The target was large ribosomal subunit protein uL23.

Target sequence: MKNPRDIIKRPVITERSTEFMAAKRYVFEVDIRANKTQIKDAVEQIFKVKVASVNTMRVPAKLKRYGRYSGYTPEWKKAIVQLTPESKELEFFESV

Starting minibinder sequence: PPESPRERLERFKRVAERVGDRAERKYGSAAAFFAFYFRVYALYRQGMAVEEAERRMNALVDQ

Folding the sequences together gives this model.
């Protein structure tokens, strides 16, 4: 069985994605081969929440310039995970 | 040339990955990875120097 962390790699944190958290919607970078069912199961297993839906999209590879060098950003998959209204929010550690 | 905002963010992402991995191993929990990842991002948004952020977050993991 695949480790859920191999499916859900890291959060995507931007101003927009942070705003979505208030509506129980979270954005992750996921394994490019993962389907919606695998992503749903992994999120529910990791966070002990209930997922209503998953939308995925491929983010195309991009050639980017960094001064005198060019960098290549490979294709990756983004998942937008919507929790059910009755689900708890994702729990993060608070105060340090 | 001075570090760009993008370069600073990338350094913080690497710290977040390292700290998150350490937390996941210590607490045996995938959720710990994400919690500590988000905490490093919070320090990034506060403007903390990356070296200080890594030091503080490693200390927090070790508690």
């Amino acid at each position: 069985m695949k480790n859920p962390r191999d499916i859900i790699k890291r959060p995507v944190i931007t101003e927009r994605s942070t705003e979505f958290m208030a509506a129980k919607r979270y954005v992750f970078e996921v394994d490019i081969r993962a389907n919606k069912t695998q992503i749903k199961d992994a999120v529910e297993q990791i966070f002990k929440v209930k997922v209503a839906s998953v939308n995925t999209m491929r983010v195309p590879a991009k050639l980017k310039r960094y001064g005198r060098y060019s960098g290549y950003t490979p294709e990756w998959k983004k998942a937008i995970v919507q929790l059910t209204p009755e689900s708890k929010e994702l729990e993060f550690f608070e105060s340090v | 040339p001075p570090e760009s905002p993008r370069e600073r963010l990338e350094r913080f992402k690497r710290v977040a990955e390292r700290v998150g991995d350490r937390a996941e191993r210590k607490y045996g929990s995938a959720a710990a990875f994400f919690a500590f990842y988000f905490r490093v991002y919070a320090l990034y948004r506060q403007g903390m120097a990356v070296e200080e952020a890594e030091r503080r977050m490693n200390a927090l993991v070790d508690q």

All structures and effects on binding described here were computed, and none was measured.

The first variant combined Phe33Asp and Tyr41Trp in the binder's second helix, where Phe33 lay against target Arg5 and Arg10, and Tyr41 against target Ile13. Predicted affinity fell sharply relative to the starting design, which was retained. No reliable binding geometry emerged. Losing an aromatic face beside the arginines may have mattered, but the two mutations were not separated.

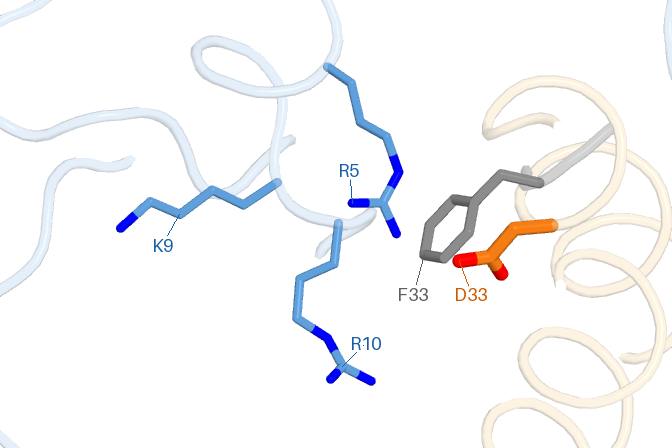
Phe33Asp, with the old side chain in gray, the new one in orange, and target Arg5, Lys9 and Arg10 in blue. Here and below, any dashes link polar atoms that lie close in one sampled model; a bond that most other predictions lack is treated as absent in the text.

Phe34Gln replaced a second-helix ring surrounded by target Arg5, Ile8, Arg10, Pro11, Phe28, Ile46 and Phe47. Computed binding was far weaker than for the starting design, and the mutation was discarded. The binder could not be placed with confidence, probably because a polar amide was a poor substitute in this largely hydrophobic pocket.

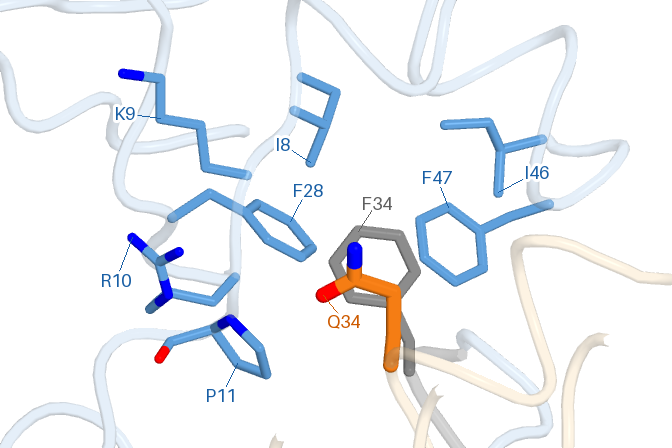
Phe34Gln among target Ile8, Pro11, Phe28, Ile46 and Phe47.

Phe34Tyr added a hydroxyl to the ring in the same pocket. When introduced into the binder, it impaired predicted binding and was not kept. The tyrosine formed a hydrogen bond to the backbone of target Ile8 but lost contact with target Arg10, Pro11 and Phe28. The binder shifted, and its Glu24 no longer rested against target Arg5. Accommodating the hydroxyl apparently cost more packing than the bond repaid.

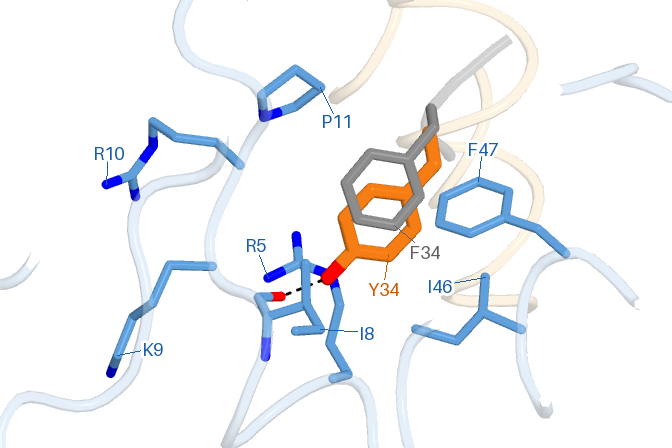
Phe34Tyr with target Arg5, Ile8, Ile46 and Phe47.

Arg39Lys changed a second-helix residue that leaned on target Phe93. This form was predicted to grip the target about as tightly as the starting design, so arginine stayed. The lysine instead made a hydrogen bond to the backbone of target Val96, perhaps trading one modest interaction for another.

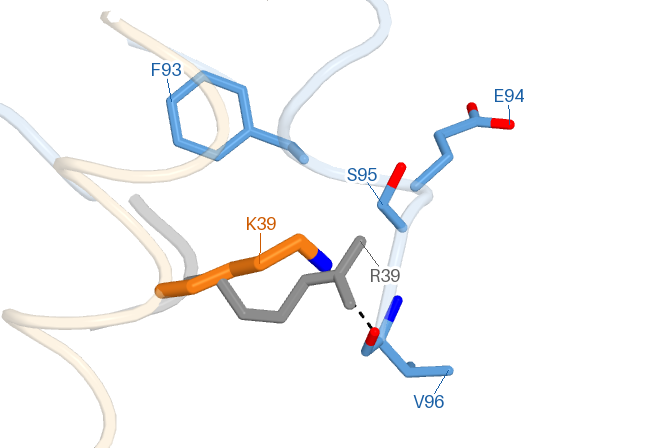
Arg39Lys near target Phe93, Glu94 and Val96.

Tyr37Asp removed a second-helix ring that covered target Arg10 and Pro11. The prediction marked it as strongly affinity-reducing, and it was rejected. The complex had no well-defined arrangement, suggesting that a negative charge near the arginine could not replace the ring's broad packing surface.

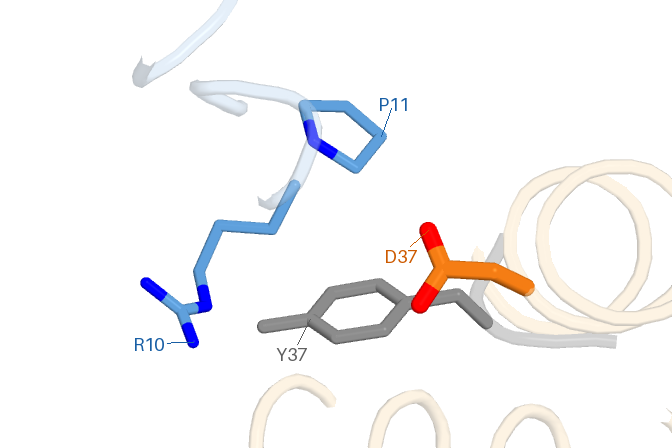
Tyr37Asp beside target Arg10 and Pro11.

Tyr41Glu altered the binder's contact with target Ile13, while the accompanying Arg56Pro changed a third-helix residue with no persistent target contact. The pair seemed not to matter for modelled binding and was not adopted. Glu41 still touched target Ile13, and binder Phe34 gained a contact with target Lys9. Position 41 thus appeared not to require a ring.

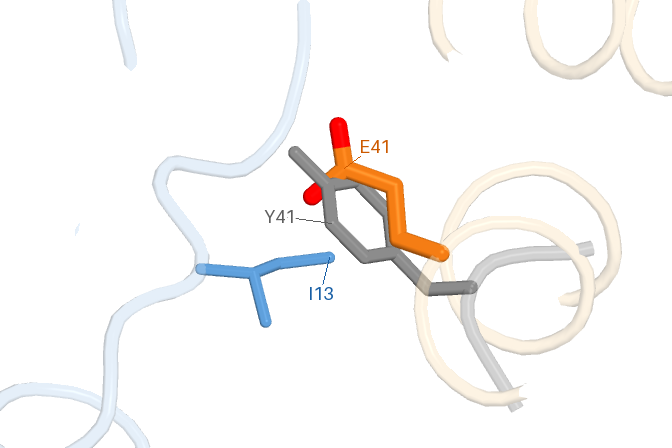
Tyr41Glu beside target Ile13.

Phe33Asn put a small, neutral amide in place of the ring lying against target Arg5 and Arg10. Predicted affinity dropped steeply, leaving the starting sequence the best design so far. No dependable complex was obtained. This single mutation implicated Phe33 directly, plausibly because an aromatic face offers arginines both packing and cation–π attraction.

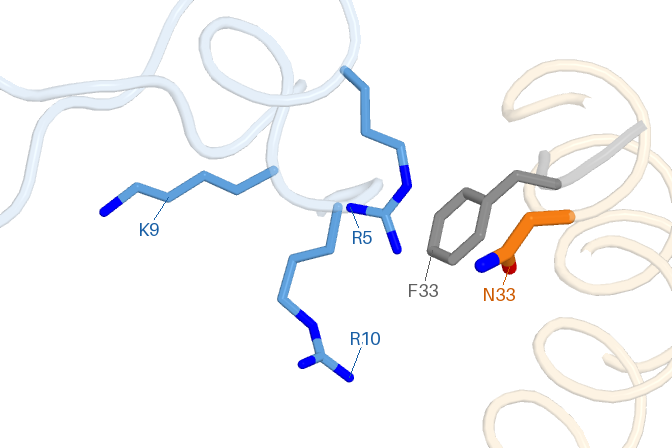
Phe33Asn with target Arg5, Lys9 and Arg10.

Glu24Ile and Ala31Glu came together. Binder Glu24, in the first helix, lay along target Arg5 and formed a salt bridge with it, while binder Ala31, in the second, grazed target Ile46. Computed binding went down, and neither was kept. The binder's placement became uncertain; either the lost salt bridge or a new charge beside a hydrophobic residue could have been responsible.

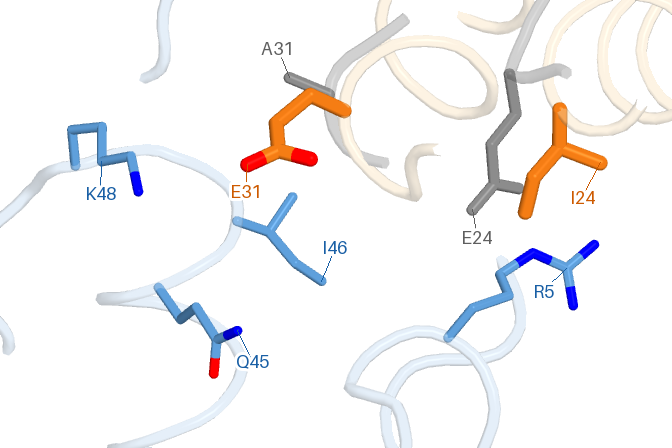
Ala31Glu and Glu24Ile with target Arg5, Gln45, Ile46 and Lys48.

Arg6Glu, Phe38Tyr and Leu60Lys changed one residue in each binder helix. Arg6 had sat near the like charge of target Lys64, Phe38 had touched target Pro11, Ile13, Met21 and Phe92, and Leu60 had made no lasting contact. This form was predicted to grip more tightly and became the best design so far, carrying all three mutations forward. Glu6 had no stable target partner, Tyr38 preserved the old ring's contacts, and Lys60 reached target Val96. Relief of charge repulsion was a plausible contributor, although no mutation was tested alone.

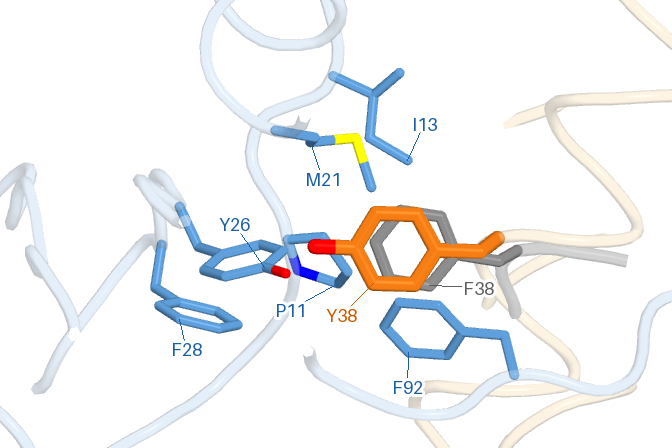
Phe38Tyr with target Pro11, Ile13, Met21 and Phe92.

Glu10Ile changed a first-helix residue resting on target Tyr66. It was computed to be roughly affinity-neutral against the best design so far, and glutamate remained. Isoleucine met the same ring, suggesting that this contact depended little on charge.

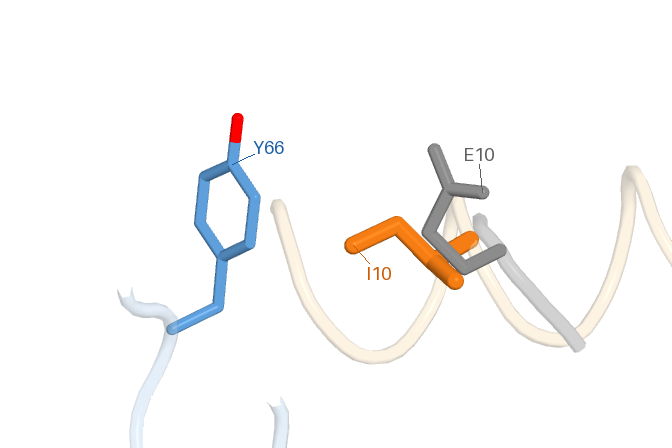
Glu10Ile beside target Tyr66.

The next variant carried Glu7Gln, Glu24Pro and Phe36Ile. In the binder, Glu7 had brushed target Gly67, Glu24 had paired with target Arg5, and Phe36 had lacked a consistent partner. The combination seemed to hurt modelled binding severely and was dropped. No trustworthy geometry remained. Proline would remove the salt bridge and could distort the first helix, though the other mutations may have contributed.

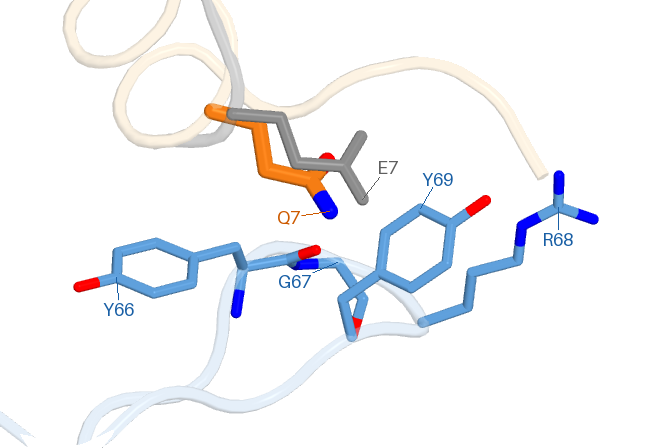
Glu7Gln, with the variant superimposed on the earlier design's pose, near target Tyr66, Gly67, Arg68 and Tyr69.

Phe34Ile, Ala35Tyr and Tyr37Phe altered the second helix together. Binder Phe34 had filled the hydrophobic pocket, Ala35 had touched target Phe92, and Tyr37 had covered target Arg10, Pro11 and Ile13. Predicted affinity fell far below that of the best design so far, which stood. The binder found no convincing placement. An underfilled pocket, crowding at position 35 and the missing hydroxyl were all possible causes.

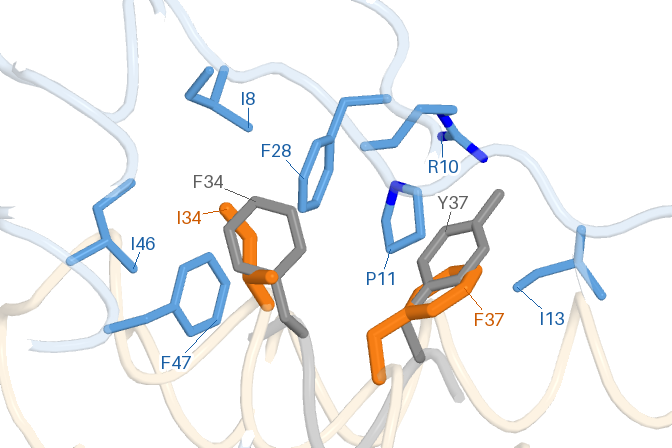
Phe34Ile and Tyr37Phe with target Ile8, Arg10, Pro11, Ile13 and Phe28.

Glu7Phe placed a ring on the first helix where glutamate had only skimmed target Gly67. Computed binding was essentially flat, and the mutation was set aside. Phenylalanine made no sustained target contact, so little was apparently gained or lost.

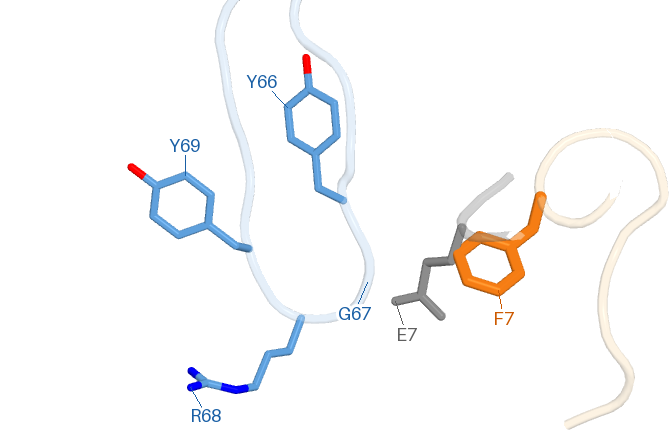
Glu7Phe near target Tyr66, Gly67 and Tyr69.

Phe33Gln offered target Arg5 and Arg10 a longer amide than asparagine in place of the binder's ring. Its introduction greatly impaired predicted binding, and phenylalanine was retained. The complex was again poorly defined, suggesting that extra reach could not replace a flat aromatic surface.

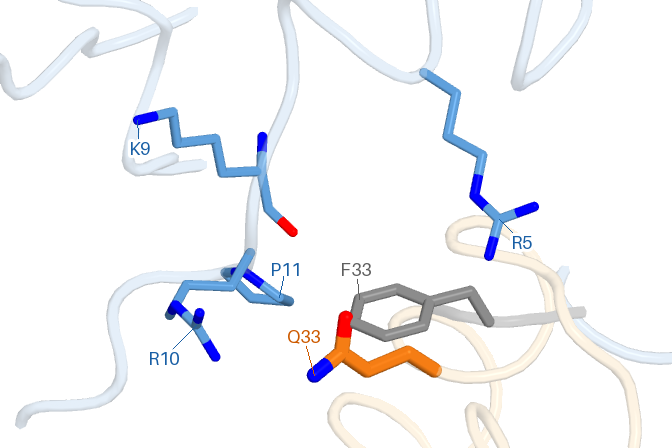
Phe33Gln with target Arg5, Lys9, Arg10 and Pro11.

Pro1Gly changed the binder's terminal loop residue, which had no regular target contact, and Glu7Trp replaced the glutamate at the edge of target Gly67. This form was expected to hold the target more tightly, and both mutations entered the best design so far. Trp7 lay against target Tyr66 and Tyr69, while Gly1 just reached target Arg68. The large indole may have supplied packing that phenylalanine had not, although its effect was not isolated from the glycine's.

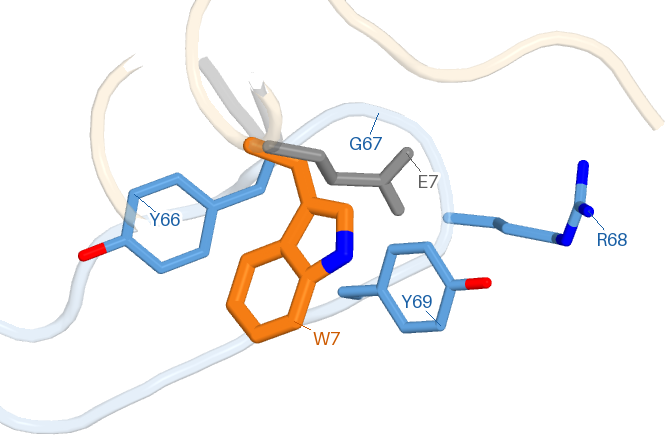
Glu7Trp with target Tyr66, Gly67, Arg68 and Tyr69.

Trp7Tyr and Phe33Leu changed the binder rings facing target Tyr66 and Tyr69, and target Arg5 and Arg10, respectively. The pair was predicted to be strongly affinity-reducing and was discarded. Tyr7 kept both tyrosine contacts, but Leu33 touched only target Arg5, and binder Phe34 lost its contact with that arginine. This pointed to position 33, where hydrophobicity alone seemed insufficient, without excluding a cost at position 7.

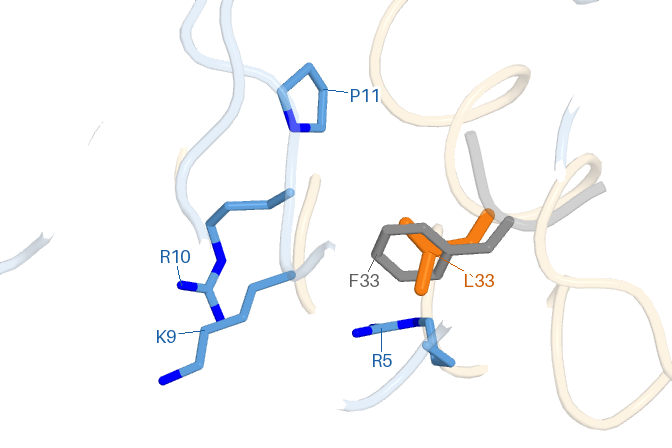
Phe33Leu with target Arg5, Lys9, Arg10 and Pro11.

Tyr41Met exchanged the binder's ring beside target Ile13 for a flexible, nonpolar chain. It seemed to help modelled binding and was kept. Methionine touched the same isoleucine, so the contacts alone did not explain the gain; it may have fitted the branched side chain more closely.

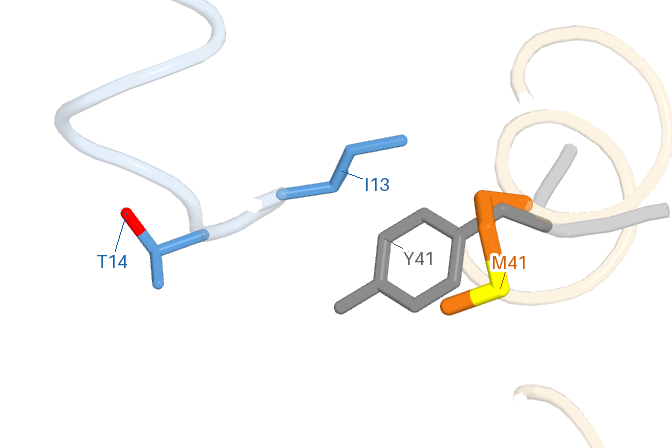
Tyr41Met beside target Ile13 and Thr14.

This variant was the best overall, with predicted binding far better than at the start. It carried Pro1Gly, Arg6Glu, Glu7Trp, Phe38Tyr, Tyr41Met and Leu60Lys.

Final sequence: GPESPEWRLERFKRVAERVGDRAERKYGSAAAFFAFYYRVMALYRQGMAVEEAERRMNAKVDQ

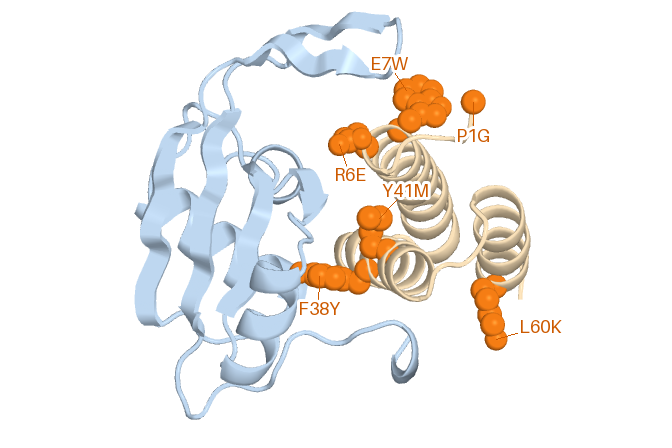
The final complex, with the target in pale blue, the binder in pale orange, and side chains that differ from the start as orange spheres.

The predictions favored an interface built on aromatic residues of the binder's second helix: Phe34 in the pocket around target Ile8, Pro11, Phe28, Ile46 and Phe47; Phe33 against target Arg5 and Arg10; and Tyr37 over target Arg10 and Pro11. Beside these, binder position 38 accepted phenylalanine or tyrosine, and position 41 did best with methionine against target Ile13.

On the first helix, the favored design kept salt bridges from Glu17 to target Arg10 and from Asp21 and Glu24 to target Arg5. It also placed tryptophan at position 7 against target Tyr66 and avoided a positive charge at position 6, though both choices were supported only in combination with other mutations. The predictions argued against polar, nonaromatic replacements at binder positions 33, 34 and 37, against even an added hydroxyl at 34, and, less directly, against leucine at 33 or loss of the acid at 24.